Student: Which surface of the target does the binder cover?

Tutor: An exposed stretch of backbone, the neighbouring strands and the flanks of two helices. The target is a thioredoxin-like fold domain-containing protein from Methanosarcinales, and its partner is an 87-residue minibinder. Every structure and change in binding here is computed, not measured.

Student: The target sequence is: MTEKPEVILVKKLEYKRVDCTCGVAVMSTDPSPDISEAIKNVVREFGARFSILDTTVHPDAVSRYHIKELPAVVIEEKTYPADKGVVRKVLRELSRQI

The starting binder is: SYIRRLFIRLVKREARKYPEYKVDVEFQEDYDDFVIFIRLKGKPGIIIIVDARKLLRLLRRSKGSDEEVIRRVVRELFRLVKDEFNQ

Co-folded model of the target and the binder:
């Protein structure tokens, strides 16, 4: 059991290489790295887990999380705008509930 | 799991060979992805997504220990990153 929330940034990445020699990996670059870094830094301030879902690799993520607009942030199954201020507010509220 | 911890450990070990890179590794639970963030000052950052299910299949069909196979995969990934940064 973990009490640390996971913060998932859902966005479209840009492919650079499709496979390593064994086919298990995709290499991409982030077309909007400033947004990604800002959100990651906020997530780390709260000791929460940060990850990315690339809609190029996982196109079903949009329907899974009921996302209306990309990029988006998913925290505890709820979707928010991909904005560091919004993420900070949500994580601050969750930390009070512990 | 053992394989999740082993993969992450071996990525961090390989990253020591590239002290100029800033490397983070996370596991995305919903899709069983390892997500590797690799950054070098002055270059666009690289994100590598490794499908853990495909990795497990590779481990089953490969000769050698899990550690040996993962080490080879990780070395290849960092070689590709180096090539990308050198373009």
């Amino acid at each position: 059991m973990t009490e640390k929330p996971e913060v998932i940034l859902v966005k479209k990445l840009e492919y650079k290489r499709v496979d390593c020699t064994c086919g298990v990996a995709v290499m991409s670059t982030d077309p909007s790295p400033d947004i990604s870094e800002a959100i990651k830094n906020v997530v780390r301030e709260f000791g929460a887990r940060f990850s990315i879902l690339d809609t190029t690799v996982h196109p079903d993520a949009v329907s899974r999380y009921h996302i209306k607009e990309l990029p988006a942030v998913v925290i505890e199954e709820k979707t928010y705008p991909a904005d560091k201020g919004v993420v900070r507010k949500v994580l601050r509220e969750l930390s009070r509930q512990i | 799991s053992y394989i999740r911890r082993l993969f992450i450990r071996l990525v961090k070990r390989e990253a020591r060979k590239y002290p100029e890179y800033k490397v983070d590794v996370e596991f995305q639970e919903d899709y069983d992805d390892f997500v590797i963030f690799i950054r070098l000052k002055g270059k666009p950052g690289i994100i590598i997504i490794v499908d853990a299910r495909k990795l497990l299949r590779l481990l089953r069909r490969s000769k050698g220990s899990d550690e040996e196979v993962i080490r080879r995969v990780v070395r290849e990934l960092f070689r590709l990153v180096k090539d990308e940064f050198n373009q």

The first round makes Gln28His and Glu76Lys in the binder. Gln28 hydrogen-bonds to target Glu6 and touches Ser51 and Leu53; Glu76 rests on target Cys20 and Thr21. Is the variant predicted to bind more strongly?

Tutor: No, it appears to bind more weakly. His28 reaches target Ile8 but loses the hydrogen bond, and Lys76 keeps only target Thr21. Either substitution could be responsible.

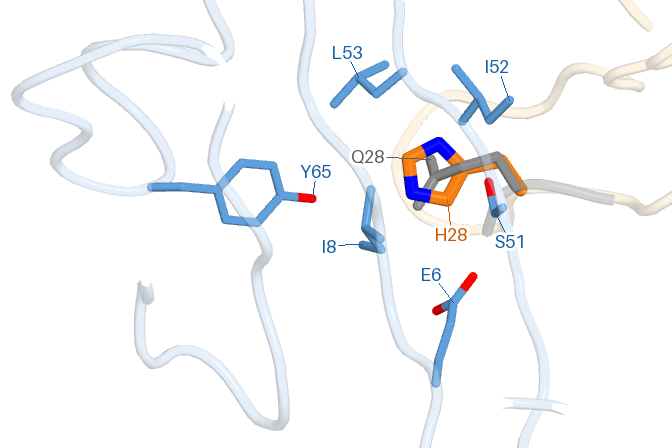
Gln28His near target Glu6, Ile8 and Leu53, with the old side chain gray, the new one orange and target residues blue. Dashes in these pictures mark polar contacts in a single prediction; the text goes by what most predictions agree on, which may be fewer bonds.

Student: Gln28His with Ile47Thr: good idea or bad idea? Ile47 touches target Leu13 and Asp30 and pairs backbones with Ser28.

Tutor: Bad idea; predicted binding drops sharply. His28 hydrogen-bonds to target Ser51 instead of Glu6, and Thr47 loses target Asp30. A polar threonine may suit the neighbouring leucine poorly, though its effect isn't isolated.

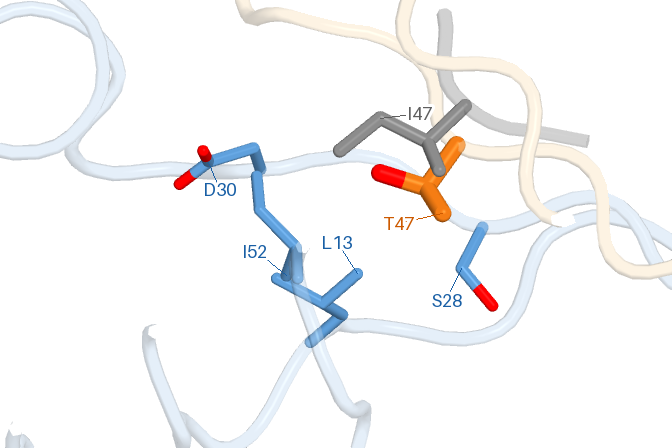
Ile47Thr beside target Leu13, Ser28 and Asp30.

Student: After Gln28Tyr alone, replacing that same partner of target Glu6, does the binder bind more or less avidly?

Tutor: Much less avidly, by prediction. The ring lies against target Glu6, Ile8 and Leu53 and hydrogen-bonds to Tyr65. Perhaps that cannot replace the bond to Glu6, or the bulk shifts the binder's strand.

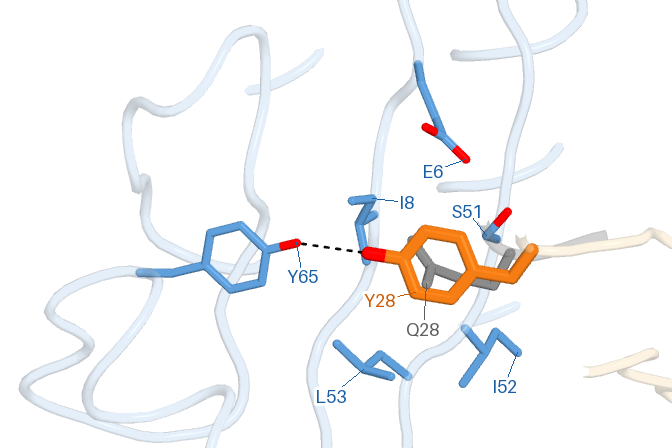
Gln28Tyr among target Glu6, Ile8, Leu53 and Tyr65.

Student: Next come Glu26Leu and Asp30Tyr. Glu26 grazes target Phe50, while binder Asp30 salt-bridges target Arg64 and hydrogen-bonds to Tyr65. Is stronger binding predicted?

Tutor: No, it appears comparable, so the starting design stays. Both new side chains only skim the target. Gains elsewhere, including a salt bridge from binder Lys22 to target Glu37, may offset the lost bonds.

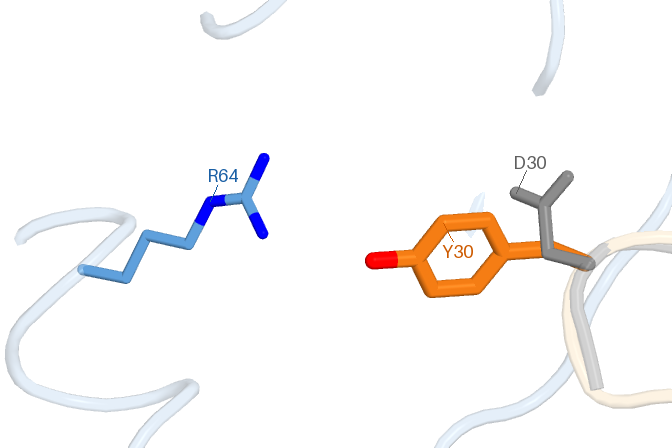
Asp30Tyr beside target Arg64, with the old binder laid onto the new pose.

Student: Binder Val50 sits against target Val24. Is Val50Tyr a good idea for binding?

Tutor: A bad one; predicted affinity falls steeply. Tyr50 meets target Cys22 and Ala25, but binder Asp51 loses its backbone hydrogen bond to target Val24. The large ring probably pries the paired backbones apart there.

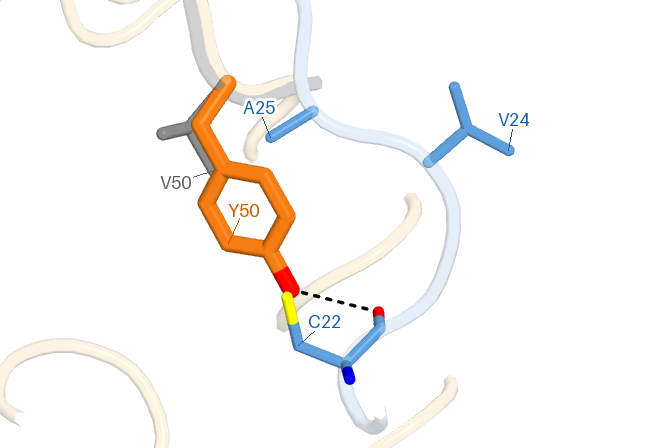
Val50Tyr near target Cys22, Val24 and Ala25.

Student: Binder Tyr31 nestles among target Leu53, His58, Asp60 and Arg64, and binder Phe37 covers target Phe50 and Ile52. After Tyr31Lys and Phe37Lys, is binding more or less avid?

Tutor: Far less avid, the prediction says. The binder can't be placed reliably, so its new contacts are unknown. Trading two rings for charged chains plausibly removes important packing.

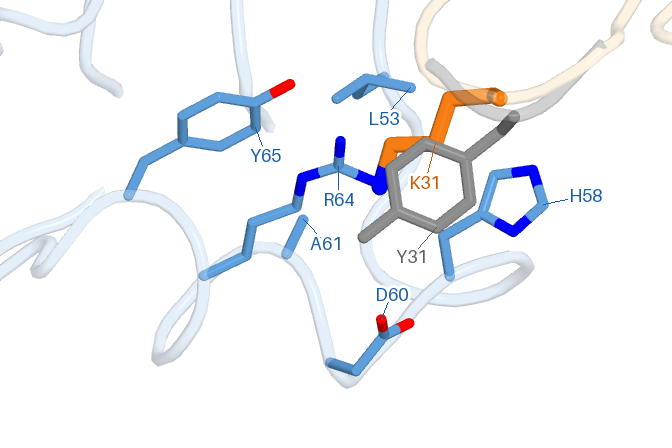
Tyr31Lys near target Leu53, His58, Asp60 and Arg64, with the variant laid onto the earlier design's pose.

Student: Binder Asp33 touches and hydrogen-bonds to target His58. Is Asp33Pro predicted to bind more strongly?

Tutor: No, more weakly. Pro33 makes no lasting contact with the target. Proline cannot supply that side-chain bond and may also distort the strand.

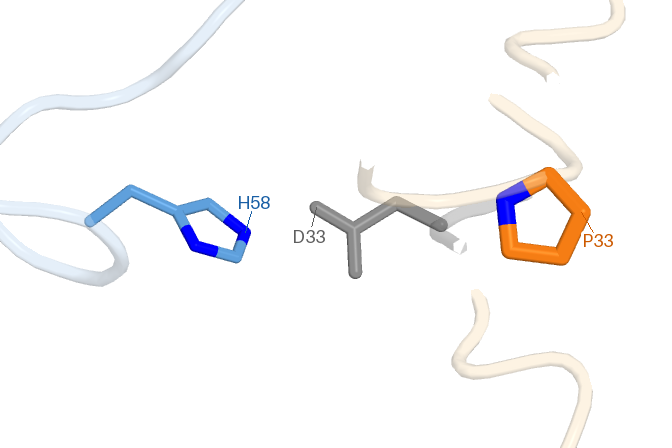
Asp33Pro beside target His58.

Student: Gln28Asn shortens the amide that reaches target Glu6, Ser51 and Leu53. Good idea or bad?

Tutor: Bad; computed binding drops. Asn28 hardly reaches any of them, suggesting that length matters as well as chemistry.

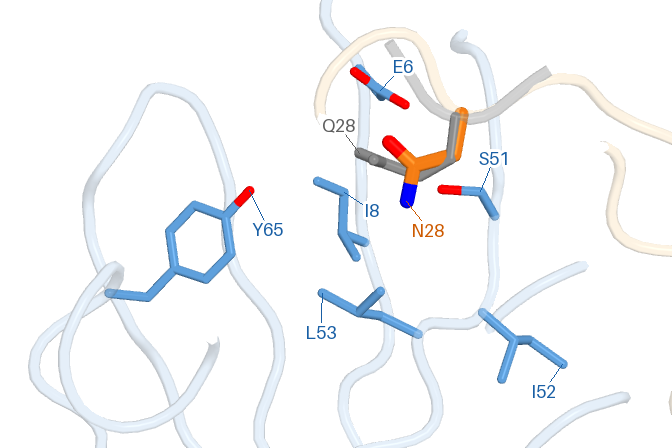
Gln28Asn near target Glu6, Ser51 and Leu53.

Student: Ile47Val trims the side chain touching target Leu13 and Asp30. Does the binder hold on more or less avidly?

Tutor: Much more avidly, as modelled, making this the best design so far. Val47 keeps target Leu13 and the backbone bond to Ser28 but leaves Asp30. A smaller, still hydrophobic group may let the strand settle better. Threonine is similar in size, but is polar and comes with a second substitution in its round.

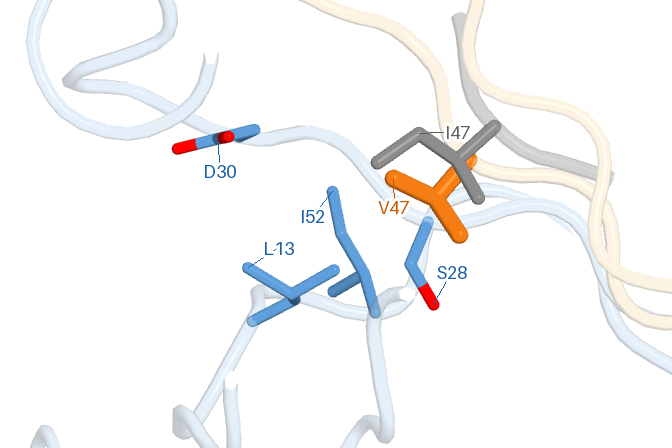
Ile47Val beside target Leu13, Ser28 and Asp30.

Student: Carrying Val47 forward, the next round adds Arg39Phe and Ile49Tyr. Arg39 salt-bridges target Glu37; Ile49 touches target Val57 and pairs backbones with Val26. Is binding predicted to strengthen?

Tutor: No, it appears weaker. Tyr49 adds packing and hydrogen bonds to the backbone of target Ile52 and Asp54, while Phe39 trades the salt bridge for contact with target Pro33. That trade may cost, or the new rings may fit poorly together with their neighbours.

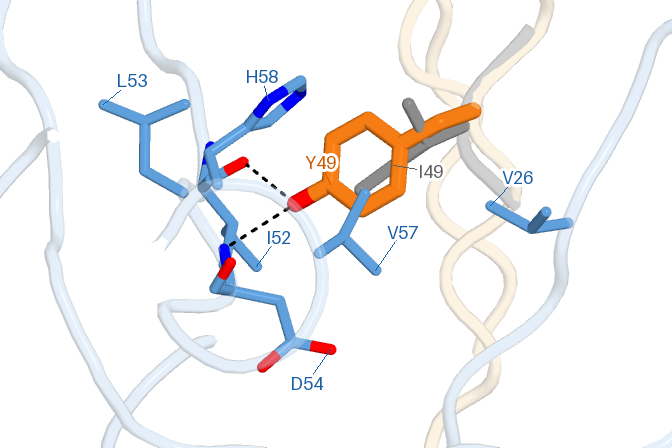
Ile49Tyr among target Val26, Ile52, Asp54 and Val57.

Student: How about Val35Ile with Val73Tyr, good or bad? Val35 leans on target Ile52, and Val73 just brushes target Val24.

Tutor: Bad; expected binding drops a long way. Ile35 keeps the same partner, and Tyr73 presses on target Cys22 and Val24. Binder Glu26 loses its salt bridge to target Arg49, so the added bulk may shift the binder.

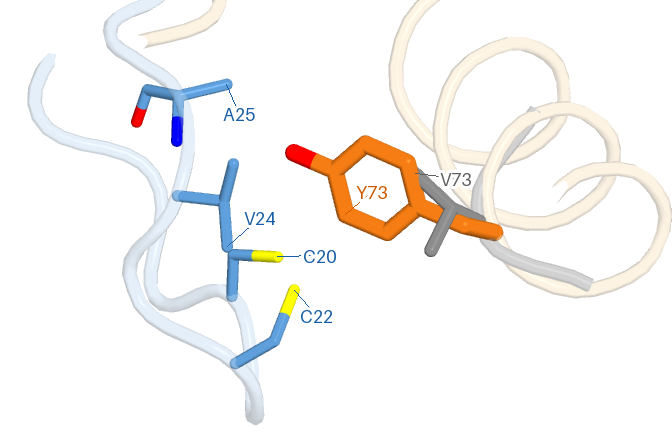
Val73Tyr near target Cys22 and Val24, with the old binder laid onto the new pose.

Student: Binder Phe37 now touches target Pro33, Ser36 and Ile52, and Ile49 still meets target Val26 and Val57. After Phe37Met and Ile49Tyr, is binding more or less avid?

Tutor: More avid, by prediction, and this becomes the best design so far. Met37 lies along target Phe50, Ser51 and Ile52, and Tyr49 again bonds to the backbone of target Ile52 and Asp54. Flexible methionine may accommodate the tyrosine better than phenylalanine does, though this round alone can't divide the credit.

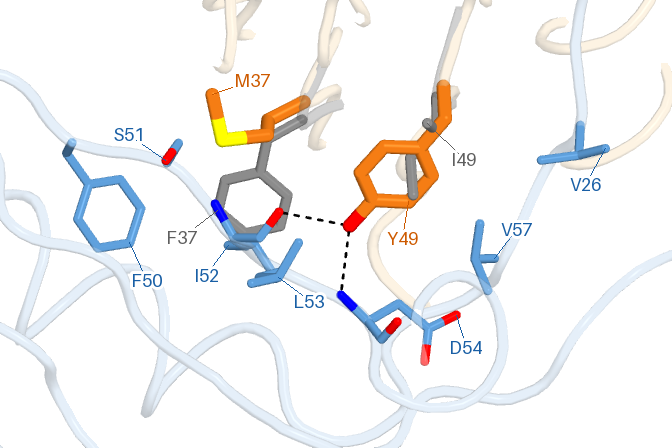
Ile49Tyr and Phe37Met with target Val26, Phe50, Ile52 and Asp54.

Student: With Met37, Val47 and Tyr49 in place, binder Val35 only grazes target Ser51 and Ile52. Is Val35Gln predicted to bind more strongly?

Tutor: No, it appears to bind more weakly. Gln35 touches both and hydrogen-bonds to the backbone of target Ile52, so its contacts don't explain the drop. Burying an amide may cost more than it returns.

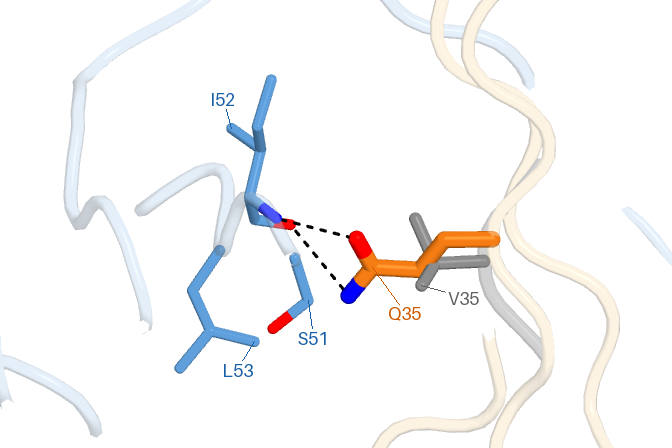
Val35Gln beside target Ser51, Ile52 and Leu53.

Student: Glu26Ile and Ile46Tyr: good idea or bad? Glu26 salt-bridges target Arg49, and Ile46 rests on target Met27.

Tutor: Bad idea; modelled binding drops. Ile26 finds target Phe50 and Tyr46 adds target Thr29, but the salt bridge goes, as do hydrogen bonds to target Asp60 and Tyr65. Those losses may outweigh the extra packing.

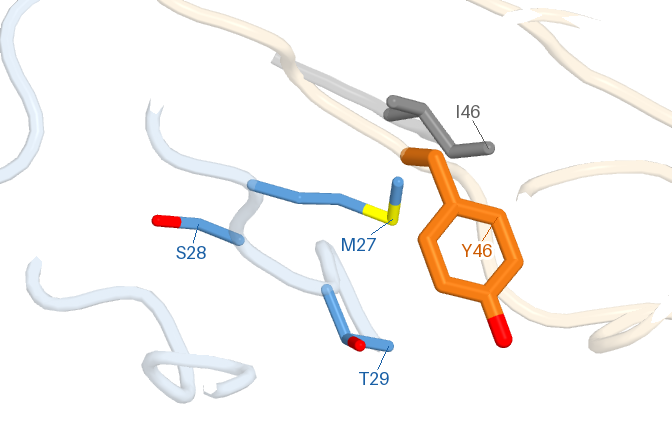
Ile46Tyr near target Met27, Ser28 and Thr29.

Student: Binder Arg39 pairs with target Glu37 but sits near the like-charged target Lys40. After Arg39Phe alone, is binding more or less avid?

Tutor: Apparently neither; predicted binding looks unchanged, so arginine stays. Phe39 lies against target Pro33, Ser36 and Glu37, perhaps compensating for the salt bridge. This variant differs from the weaker Arg39Phe and Ile49Tyr design only by Met37, which points to a benefit from methionine in this setting.

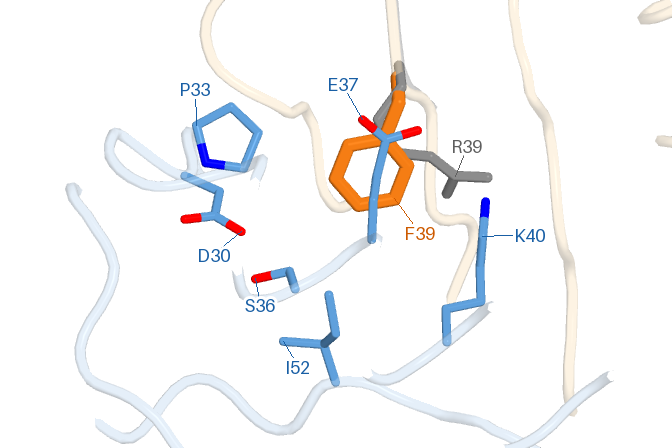
Arg39Phe among target Pro33, Ser36, Glu37 and Lys40.

Student: Binder Val81 scarcely reaches target Met27. Is Val81Met predicted to bind more strongly?

Tutor: No, it appears comparable and isn't kept. Met81 makes the same glancing contact, probably because it lies at the rim of the interface.

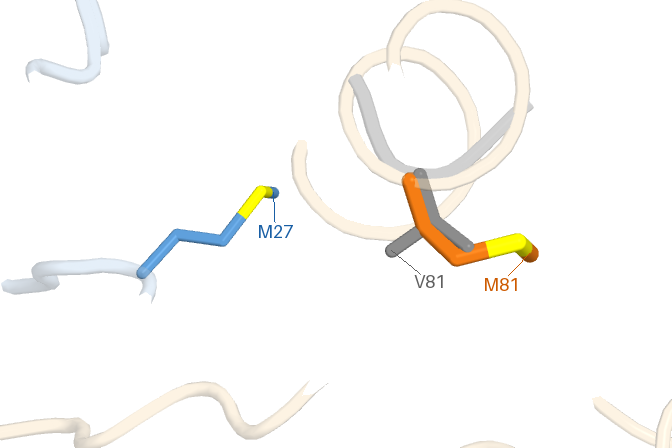
Val81Met near target Met27.

Student: Binder Lys54 lies against target Val24. Is Lys54Arg a good or bad idea?

Tutor: Neither, really. Predicted binding holds steady, and lysine stays. Arg54 keeps that contact and hydrogen-bonds to the backbone of target Gly23, possibly just replacing a bond to water.

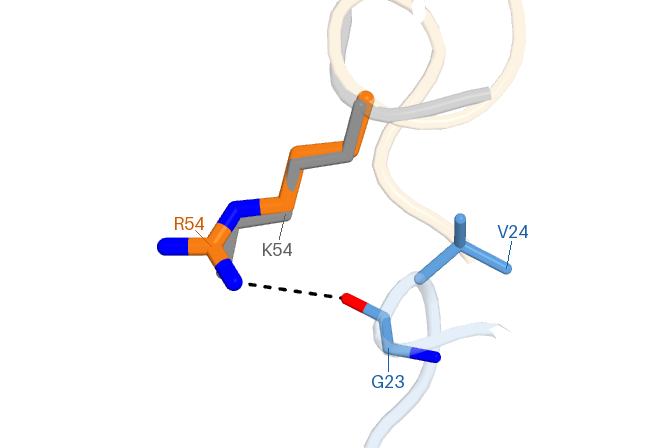
Lys54Arg beside target Gly23 and Val24.

Student: Binder Tyr31 touches target Leu53 and His58 and hydrogen-bonds to Asp60, Ala61 and Arg64. After Tyr31Trp, is binding more or less avid?

Tutor: Computed binding looks unchanged, so tyrosine stays. Trp31 spreads across the same site and hydrogen-bonds to target Tyr65 instead. Broader packing may balance the lost bonds.

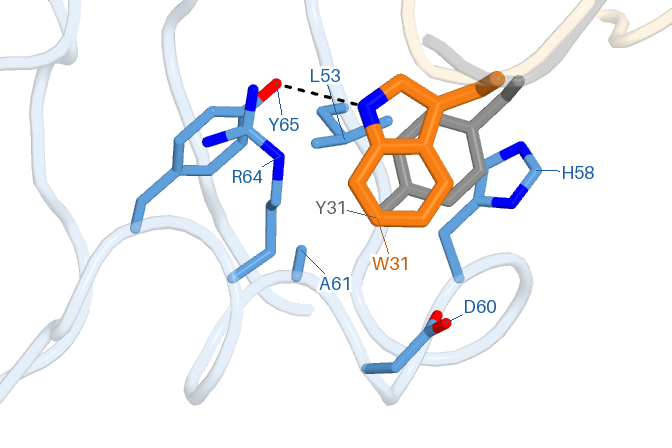
Tyr31Trp among target Leu53, His58, Asp60, Arg64 and Tyr65.

Student: Which design comes out best overall?

Tutor: The one carrying Phe37Met, Ile47Val and Ile49Tyr. It is predicted to bind far better than the start, with a confidently modelled interface. Its sequence is: SYIRRLFIRLVKREARKYPEYKVDVEFQEDYDDFVIMIRLKGKPGIVIYVDARKLLRLLRRSKGSDEEVIRRVVRELFRLVKDEFNQ

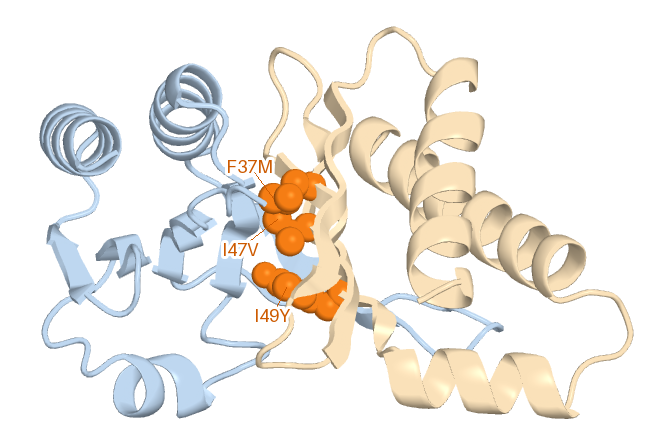
The whole final complex, with the target pale blue, the binder pale orange and the side chains of Phe37Met, Ile47Val and Ile49Tyr as orange spheres.

Student: So what does this target want from a binder?

Tutor: The predictions favor a strand, binder positions 45 to 51, paired with the target's backbone from Val24 to Asp30. Along it they favor small hydrophobic valines at 47 and 50, and a tyrosine at 49 that bonds to the target's backbone, provided flexible methionine accompanies it at 37.

Around that core, they favor an aromatic ring at binder position 31, glutamine at 28, aspartate at 33 and valine at 35. Charged binder residues complement target Lys16, Glu37, Lys40 and Arg49, while binder positions 39, 54 and 81 tolerate the single substitutions tried.

They disfavor a large ring at 50, proline at 33, glutamine at 35, lysines at 31 and 37 together, and added bulk at 35 and 73 together. Extra contacts alone often fail to improve predicted binding; fitting without disturbing the neighbours seems to matter more.